# Substitutions at the Surface of an SRPBCC Domain: A Guided Walk

Our target is an SRPBCC domain-containing protein from Paracoccaceae, and the sequence shown may be just one domain of it. Every structure and every outcome here is computed, not measured.

Target sequence: MTRNGITRSVRVPLAPGAAFDLFADGFDRWWPKEHCFCGEAALDRVFIDLEAMTWGEVTRDGHTALWGSILAAQKPDRLELGWQMDPRVSPWIPDPIAARASIVDLRFMPEPEGTLVTLRHHGFDRHGEGAEIMASVIVGLDRWAEWLADFATLAAGQEGPQD

Our starting point is a 92-residue minibinder.

Starting binder: MPEEFESYEEAMEYLREENREIGERMRERVEELREEGYDPVDIAKEVWEELEERFPGVPFPIWAEVFAALRALAEGDEELFERLLEAFLEAQ

Predicted starting complex, target first:
Amino acid sequence: MTRNGITRSVRVPLAPGAAFDLFADGFDRWWPKEHCFCGEAALDRVFIDLEAMTWGEVTRDGHTALWGSILAAQKPDRLELGWQMDPRVSPWIPDPIAARASIVDLRFMPEPEGTLVTLRHHGFDRHGEGAEIMASVIVGLDRWAEWLADFATLAAGQEGPQD
Amino acid sequence: MPEEFESYEEAMEYLREENREIGERMRERVEELREEGYDPVDIAKEVWEELEERFPGVPFPIWAEVFAALRALAEGDEELFERLLEAFLEAQ
């Protein structure tokens, strides 16, 4: 896999720390539930857990399906998530091997009116077999644009500090 | 799709069955439209729209694979399309 991946940005009217917290602690509030492994009918919640350094979903019976590890968390500047989906099976399932994860890298850059949140999904060659398929889906289907727009919509309903 | 499942195992079993049904329908429609002489790009678009209408509420991992298969078809990569389709039909 030789593609550069995908980069998407949104501007939010929150200080970087508040934007970081809304992204991570607020994950369940902005992630669209129909886009989870178990489907909306079984889903209880999604999470980014900075204590366990994992992210994923929980079903109503308490089963956890991990989407991956958190590779770095340096509040308020940076969050780096492992995308541990196995593209070799159908349907895709979480991959237990963290080294085979592609990387979702978030940067929270301060601006005069808030924060520029930039996401880069890259490192698809780490998946090994199926890496090109994973890259093709992520780039072509481009769900990150929609997911970040949902985040930005939630953030716009949160008032930042008056300057 | 049912309104609720109470367990992960129930949900995954249902989704595995839907995955197979999606694969069977995809194969059937692609074959029909090929027999009628339609262009691969138009086939991919028509099949995508039909699957989206027929299988509402399908989670992202299944849609990701549908997208990958139909994109391979539209790009003329027959070997990849057939491999991805077979994975659908043989889902665990």

## The site

The target offers three kinds of surface. Its loops supply Glu34 to Gly39, Arg60, Asp61 and Pro87 to Trp92. Its strands add Thr59, His63 and Ala65, and its helices add Ala41, Ala42 and a stretch from Glu132 to Trp147. The mix is greasy and aromatic, with polar groups and exposed backbone between.

On the binder, the N-terminal loop and helix 1 cover Cys38, Ala41 and Asp61. Helix 3 carries Phe60, Pro61 and Glu65 toward His35, Trp92 and Trp147, while helix 4 sits near Ile133. This binder is the first current lead, and each candidate is compared with the lead of its moment.

## Tyr8Trp + Leu84Glu

Once Tyr8Trp + Leu84Glu is introduced, the binder becomes a weaker binder, by prediction, and the lead stays. In helix 1, Tyr8 packs against the target's Cys38, Thr59 and His63, and its backbone hydrogen-bonds to Asp61. Leu84, in helix 4, makes light contact with Ile133. The model places neither new side chain reliably, so the contacts can't say which substitution hurts.

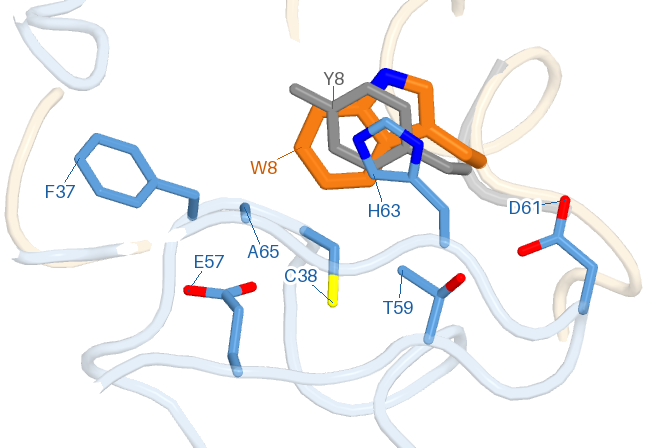
Tyr8Trp near target residues Cys38, Thr59, Asp61 and His63; the old side chain is gray, the new one orange and the target's residues blue. Here and below, any dashes link polar atoms that lie close in one sampled model; the description keeps to bonds found in a majority of the models.

## Phe5Pro + Ala91Pro

Phe5Pro + Ala91Pro. Predicted call: better. This candidate becomes the current lead. Phe5, in the N-terminal loop, packs on the target's Ala41 and Ala42 and pairs backbone to backbone with Ala41. Pro5 keeps the Ala41 packing, and its backbone now bonds to Ala42 and Arg60. Near the C-terminus, residue 91 touches Ser90 lightly before and after, adding Pro91. Glu4 loses its salt bridge with Arg60, yet the pair still comes out ahead. Proline's rigidity may suit these loops, but the two changes aren't separated.

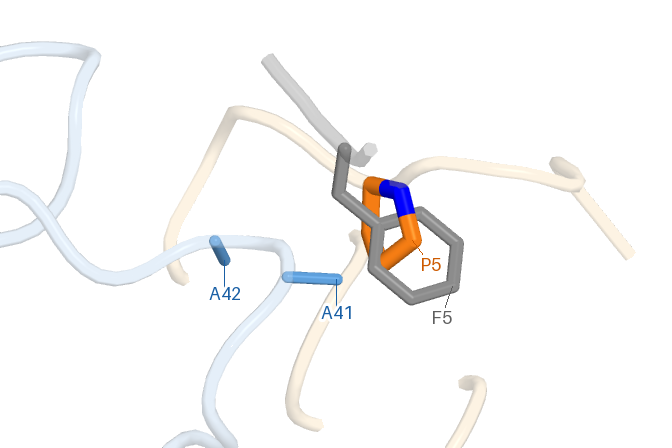
Phe5Pro beside target residues Ala41 and Ala42.

## Phe60Leu + Glu65Tyr

Next, Phe60Leu + Glu65Tyr. Predicted outcome: loss of affinity. The lead stands. Phe60, in helix 3, packs on the target's His35, Trp83, Leu141, Arg143 and Trp147; Leu60 holds only Trp92 and Trp147. One helical turn on, Glu65 bonds to Ser90 and the Trp92 backbone. Tyr65 reaches the backbone of Pro87, Arg88 and Val89 instead. Those new bonds don't rescue the candidate, perhaps because Leu60 gives up aromatic packing, though the pair hides each share.

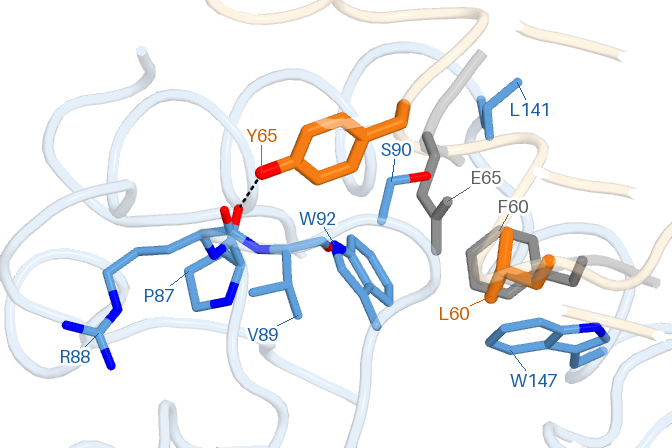
Phe60Leu and Glu65Tyr with target residues Pro87, Val89, Ser90, Trp92 and Trp147.

## Glu65Gln

Once Glu65Gln is introduced, the binder becomes a tighter binder, by prediction, and it takes over as the current lead. This is a single substitution, so the effect belongs to position 65. Glu65 bonds to the target's Ser90 and the Trp92 backbone. Gln65 bonds to the backbone of Pro87 and Val89 and to Trp92, still packing on Ser90 and Trp92. A likely reason is that glutamine stays polar at nearly the same size while shedding the negative charge.

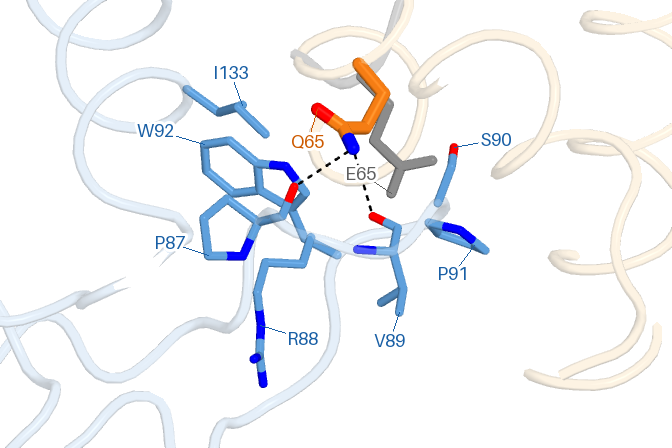
Glu65Gln among target residues Pro87, Val89, Ser90 and Trp92.

## Ser7His

Ser7His. Predicted call: far worse. The lead is unchanged. Ser7, in the N-terminal loop, packs on the target's Asp61. His7 loses that and only brushes His63 and Thr64. Nearby, Pro5 no longer packs on Ala41, and Glu6 drops its backbone pairing with Asp61. Histidine is probably too bulky here, disturbing the loop around it.

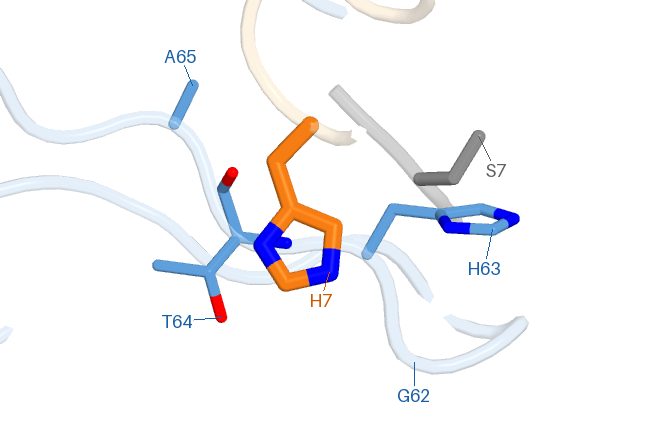
Ser7His with the old binder laid onto the new pose, near target residues His63 and Thr64.

## Ile62Tyr

Now Ile62Tyr. Predicted outcome: loss of affinity. The lead remains. Ile62, in helix 3, packs on the target's Pro91, and so does Tyr62, so the local contact doesn't explain the result. The changes lie elsewhere: Glu6 loses its backbone pairing with Asp61, and Pro61 loses its packing on Trp92. The larger side chain may shift its neighbors, but that is only an inference.

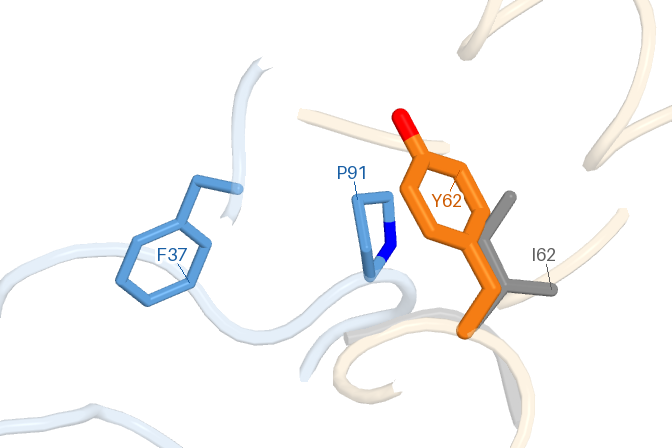
Ile62Tyr beside target residues Phe37 and Pro91.

## Phe60Val

Once Phe60Val is introduced, the binder becomes a weaker binder, by prediction, and we keep the lead. Phe60 packs on the target's His35, Trp92, Val137, Arg143 and Trp147. Val60 keeps only His35, and neighboring Pro61 also loses Trp92. With nothing else changed, the likely reason is size: valine is too small, and not aromatic, to fill the space phenylalanine occupies.

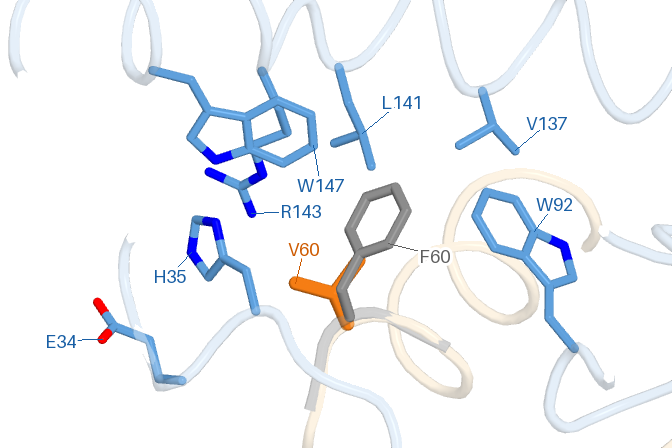
Phe60Val among target residues His35, Trp92, Val137, Arg143 and Trp147.

## Glu4Asn + Asn19Gln

Glu4Asn + Asn19Gln. Predicted call: far worse. The lead holds. Residue 4 makes only light contact either way, with the target's Ala41 before and with Ala41 and Arg60 after. Asn19, in helix 1, bonds to Ser90 and its backbone and packs on Ser90 and Pro91; Gln19 keeps just one bond to Ser90. Glutamine's extra length may fit poorly, but the lost charge at position 4 could contribute too.

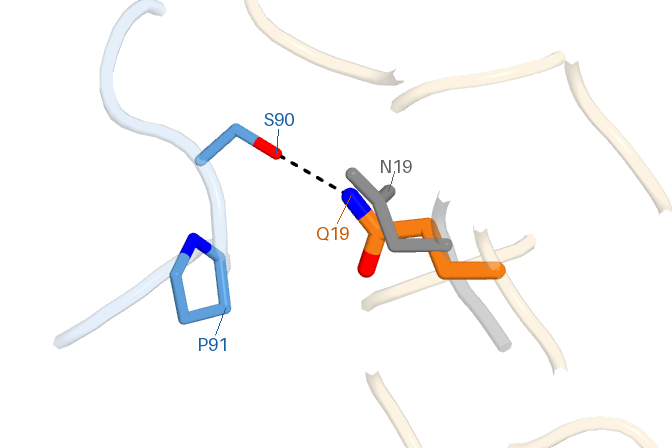
Asn19Gln beside target residues Ser90 and Pro91.

## Ser7Thr + Leu15Ile

On to Ser7Thr + Leu15Ile. Predicted outcome: gain of affinity. This candidate is the new current lead. Thr7 packs on the target's Asp61 just as Ser7 does. In helix 1, Leu15 lightly touches Phe37 and Pro91, whereas Ile15 packs firmly on Cys38 and Pro91. Isoleucine's branched, greasy side chain plausibly suits that patch, but the gain belongs to the pair.

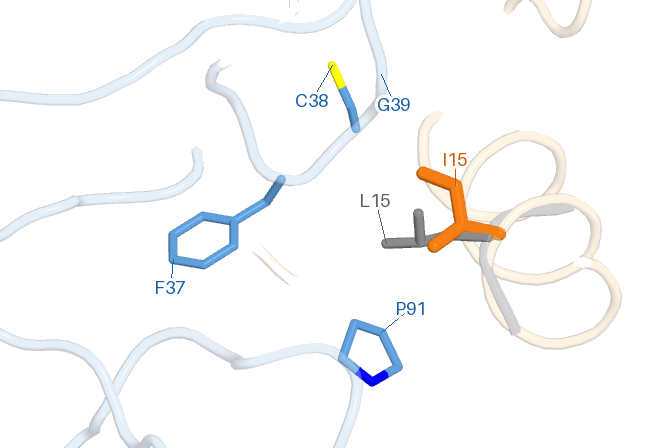
Leu15Ile near target residues Phe37, Cys38 and Pro91.

## Glu6Lys + Met12Ile

Once Glu6Lys + Met12Ile is introduced, the binder becomes a much weaker binder, by prediction, and the lead stays. Glu6 pairs backbone to backbone with the target's Asp61; Lys6 only grazes Ala42, Arg60 and Asp61. Met12, in helix 1, swaps packing on Cys38 for a light touch on Pro91. Asn19 also loses contacts at Ser90. Lysine's positive charge near Arg60 may be unwelcome, but the two substitutions can't be told apart.

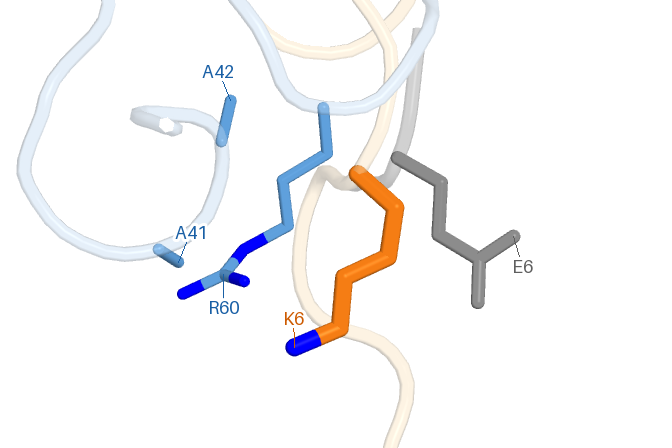
Glu6Lys near target residues Ala41, Ala42 and Arg60.

## Pro59Val + Arg83Glu

Pro59Val + Arg83Glu. Predicted call: worse. The lead is kept. Pro59, in the loop leading into helix 3, packs on the target's Gly39. Val59 spreads itself over Glu34, Cys36, Phe37 and Gly39 without settling on any. Residue 83, in helix 4, has no steady target contact before or after. Valine lacks proline's rigidity, which may matter here, but position 83 isn't ruled out.

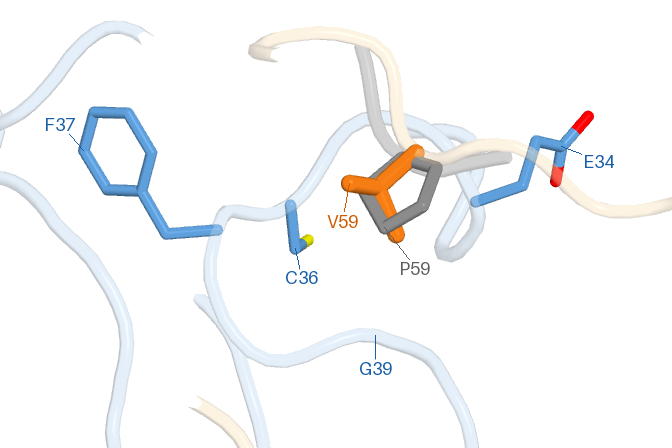
Pro59Val among target residues Glu34, Cys36, Phe37 and Gly39.

## Ala11Gly + Pro61His

Consider Ala11Gly + Pro61His. Predicted outcome: loss of affinity. The lead stands. Ala11, in helix 1, packs on the target's Cys38, while Gly11 has no side chain to do so and contact thins. Pro61, in helix 3, packs on Cys36, Phe37, Pro91 and Trp92 and pairs with the Trp92 backbone. His61 keeps most of the packing but loses Cys36 and the backbone pairing. Both sites lose something, so the blame stays shared.

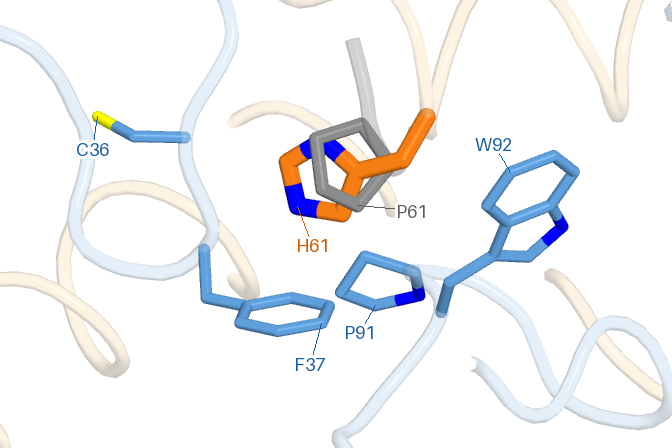
Pro61His with target residues Cys36, Phe37, Pro91 and Trp92.

## Ala68Lys

Once Ala68Lys is introduced, the binder becomes a much weaker binder, by prediction, so the lead is unchanged. Ala68, in helix 3, sits lightly against the target's Ile133, Ser136 and Val137. With Lys68 the model no longer settles on a dependable arrangement, so there are no new contacts to read. A long, charged side chain beside two greasy residues is the likely problem.

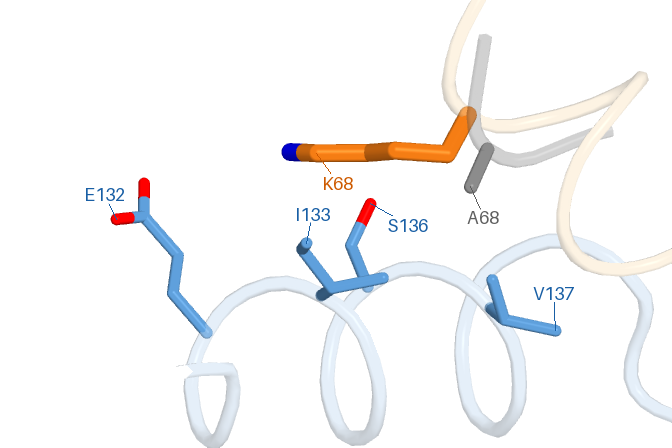
Ala68Lys near target residues Glu132, Ile133, Ser136 and Val137.

## Asn19Lys

Asn19Lys. Predicted call: far worse. The lead remains. Asn19 bonds to the target's Ser90 and its backbone and packs on Ser90 and Pro91. Lys19 keeps a single bond to Ser90 and loses the packing, and Ile15 slips off Pro91 as well. Here position 19 changes alone. The longer side chain probably can't sit as closely as asparagine does.

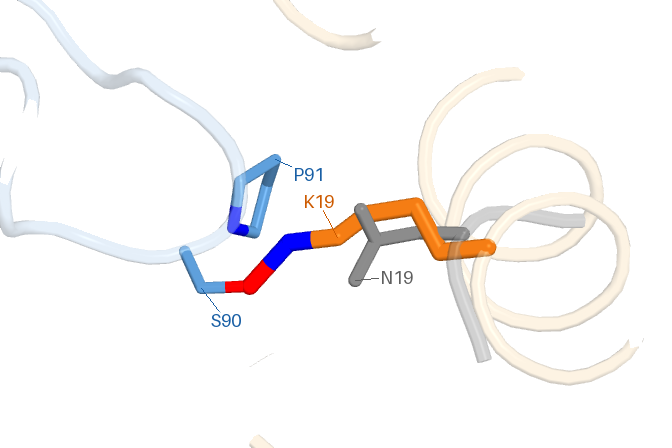
Asn19Lys beside target residues Ser90 and Pro91.

## Ile15Phe + Arg71Ala

Then Ile15Phe + Arg71Ala. Predicted outcome: loss of affinity. We keep the lead. Ile15 packs on the target's Cys38 and Pro91; Phe15 trades Pro91 for Gly39. In helix 3, Arg71 bonds to the Ser136 backbone, a bond that Ala71 is too short and nonpolar to make. That missing bond is a plausible cost, but the bulkier Phe15 may add its own.

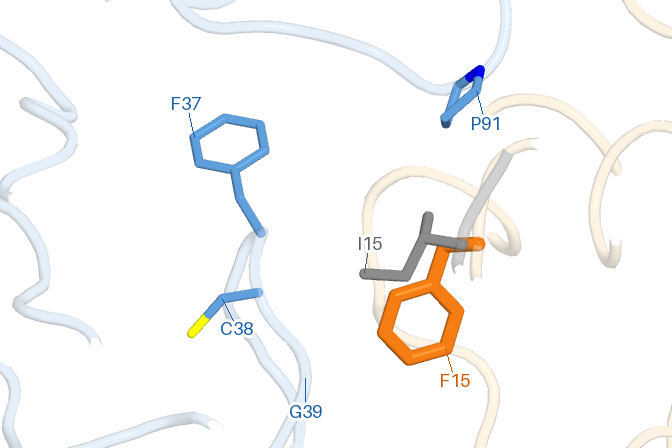
Ile15Phe among target residues Phe37, Cys38, Gly39 and Pro91.

## Glu6Gly + Ala64Leu

Once Glu6Gly + Ala64Leu is introduced, the binder becomes a much weaker binder, by prediction, and the lead holds. Leu64, in helix 3, keeps Ala64's packing on the target's Trp92 and Val137 and even adds Met85. Gly6, however, loses the backbone pairing with Asp61, and Asn19 loses contacts at Ser90. Glycine's flexibility may loosen the loop, though a crowding effect from Leu64 can't be excluded.

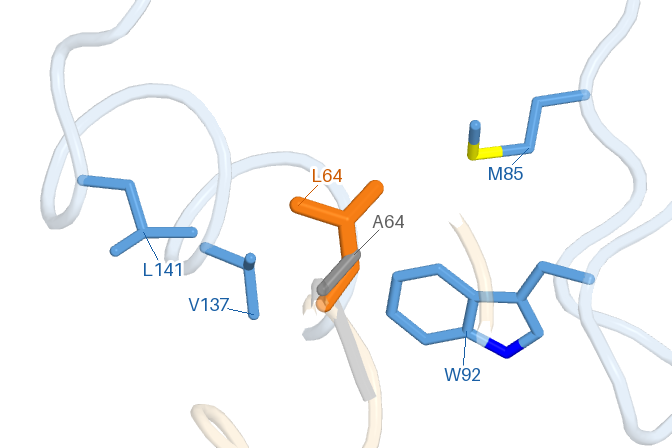
Ala64Leu near target residues Met85, Trp92 and Val137.

## Arg71Trp + Phe88Met

Arg71Trp + Phe88Met. Predicted call: worse. The lead is retained. Arg71 bonds to the target's Ser136 backbone; Trp71 packs on Glu132 and Ser136 instead. In helix 4, Phe88 packs on Ser90, while Met88 barely reaches it. Losing arginine's polar reach may cost more than the new packing returns, but both positions weaken, so the shares are unknown.

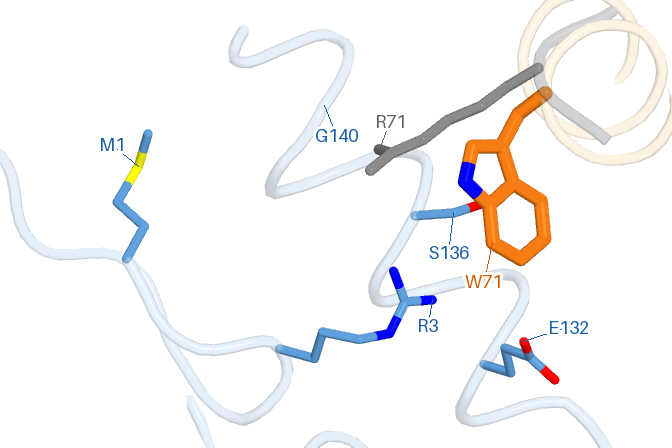
Arg71Trp near target residues Glu132, Ser136 and Gly140.

## The best design

The series ends with the lead set by Ser7Thr + Leu15Ile. It differs from the start by Phe5Pro, Ser7Thr, Leu15Ile, Glu65Gln and Ala91Pro, and it is predicted to bind far better.

Final binder: MPEEPETYEEAMEYIREENREIGERMRERVEELREEGYDPVDIAKEVWEELEERFPGVPFPIWAQVFAALRALAEGDEELFERLLEAFLEPQ

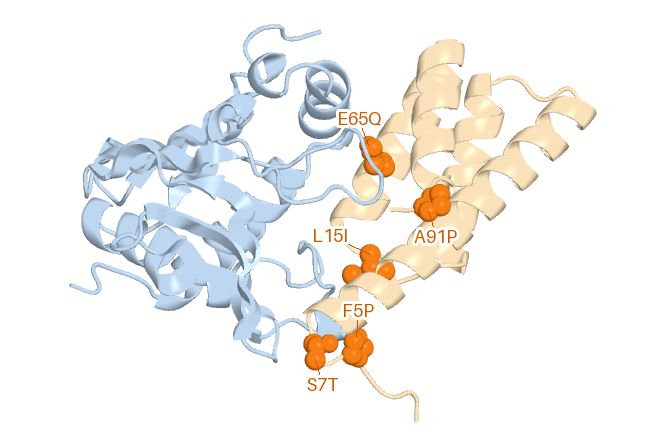
The whole final complex, with the target pale blue, the binder pale orange, and the side chains that differ from the start shown as orange spheres.

## What this target wants from a binder

The clearest lessons come from substitutions made alone. At position 60, the predictions favor a large aromatic side chain against His35, Trp92, Arg143 and Trp147; valine falls short, and leucine fares no better in a pair. Position 65 wants a neutral, polar glutamine reaching the backbone of the 87 to 89 loop. Position 19 wants compact asparagine at Ser90, not lysine and probably not glutamine. Position 68 should avoid lysine, position 62 prefers isoleucine to tyrosine, and position 7 should stay small, as serine or threonine, beside Asp61.

Other advice is more tentative, because the edits came in pairs. Proline at 5 and 91 and isoleucine at 15 belong to improved candidates. Keeping Tyr8, Glu6, Pro59, Pro61 and Arg71 also looks prudent: every candidate that changes one of them is predicted to be weaker, though always with a second substitution present.

Finally, new contacts alone are a poor guide. Tyr65, Leu64 and Trp71 all gain some, yet their candidates lose ground. The predictions favor side chains that fit their spot while leaving neighboring contacts intact.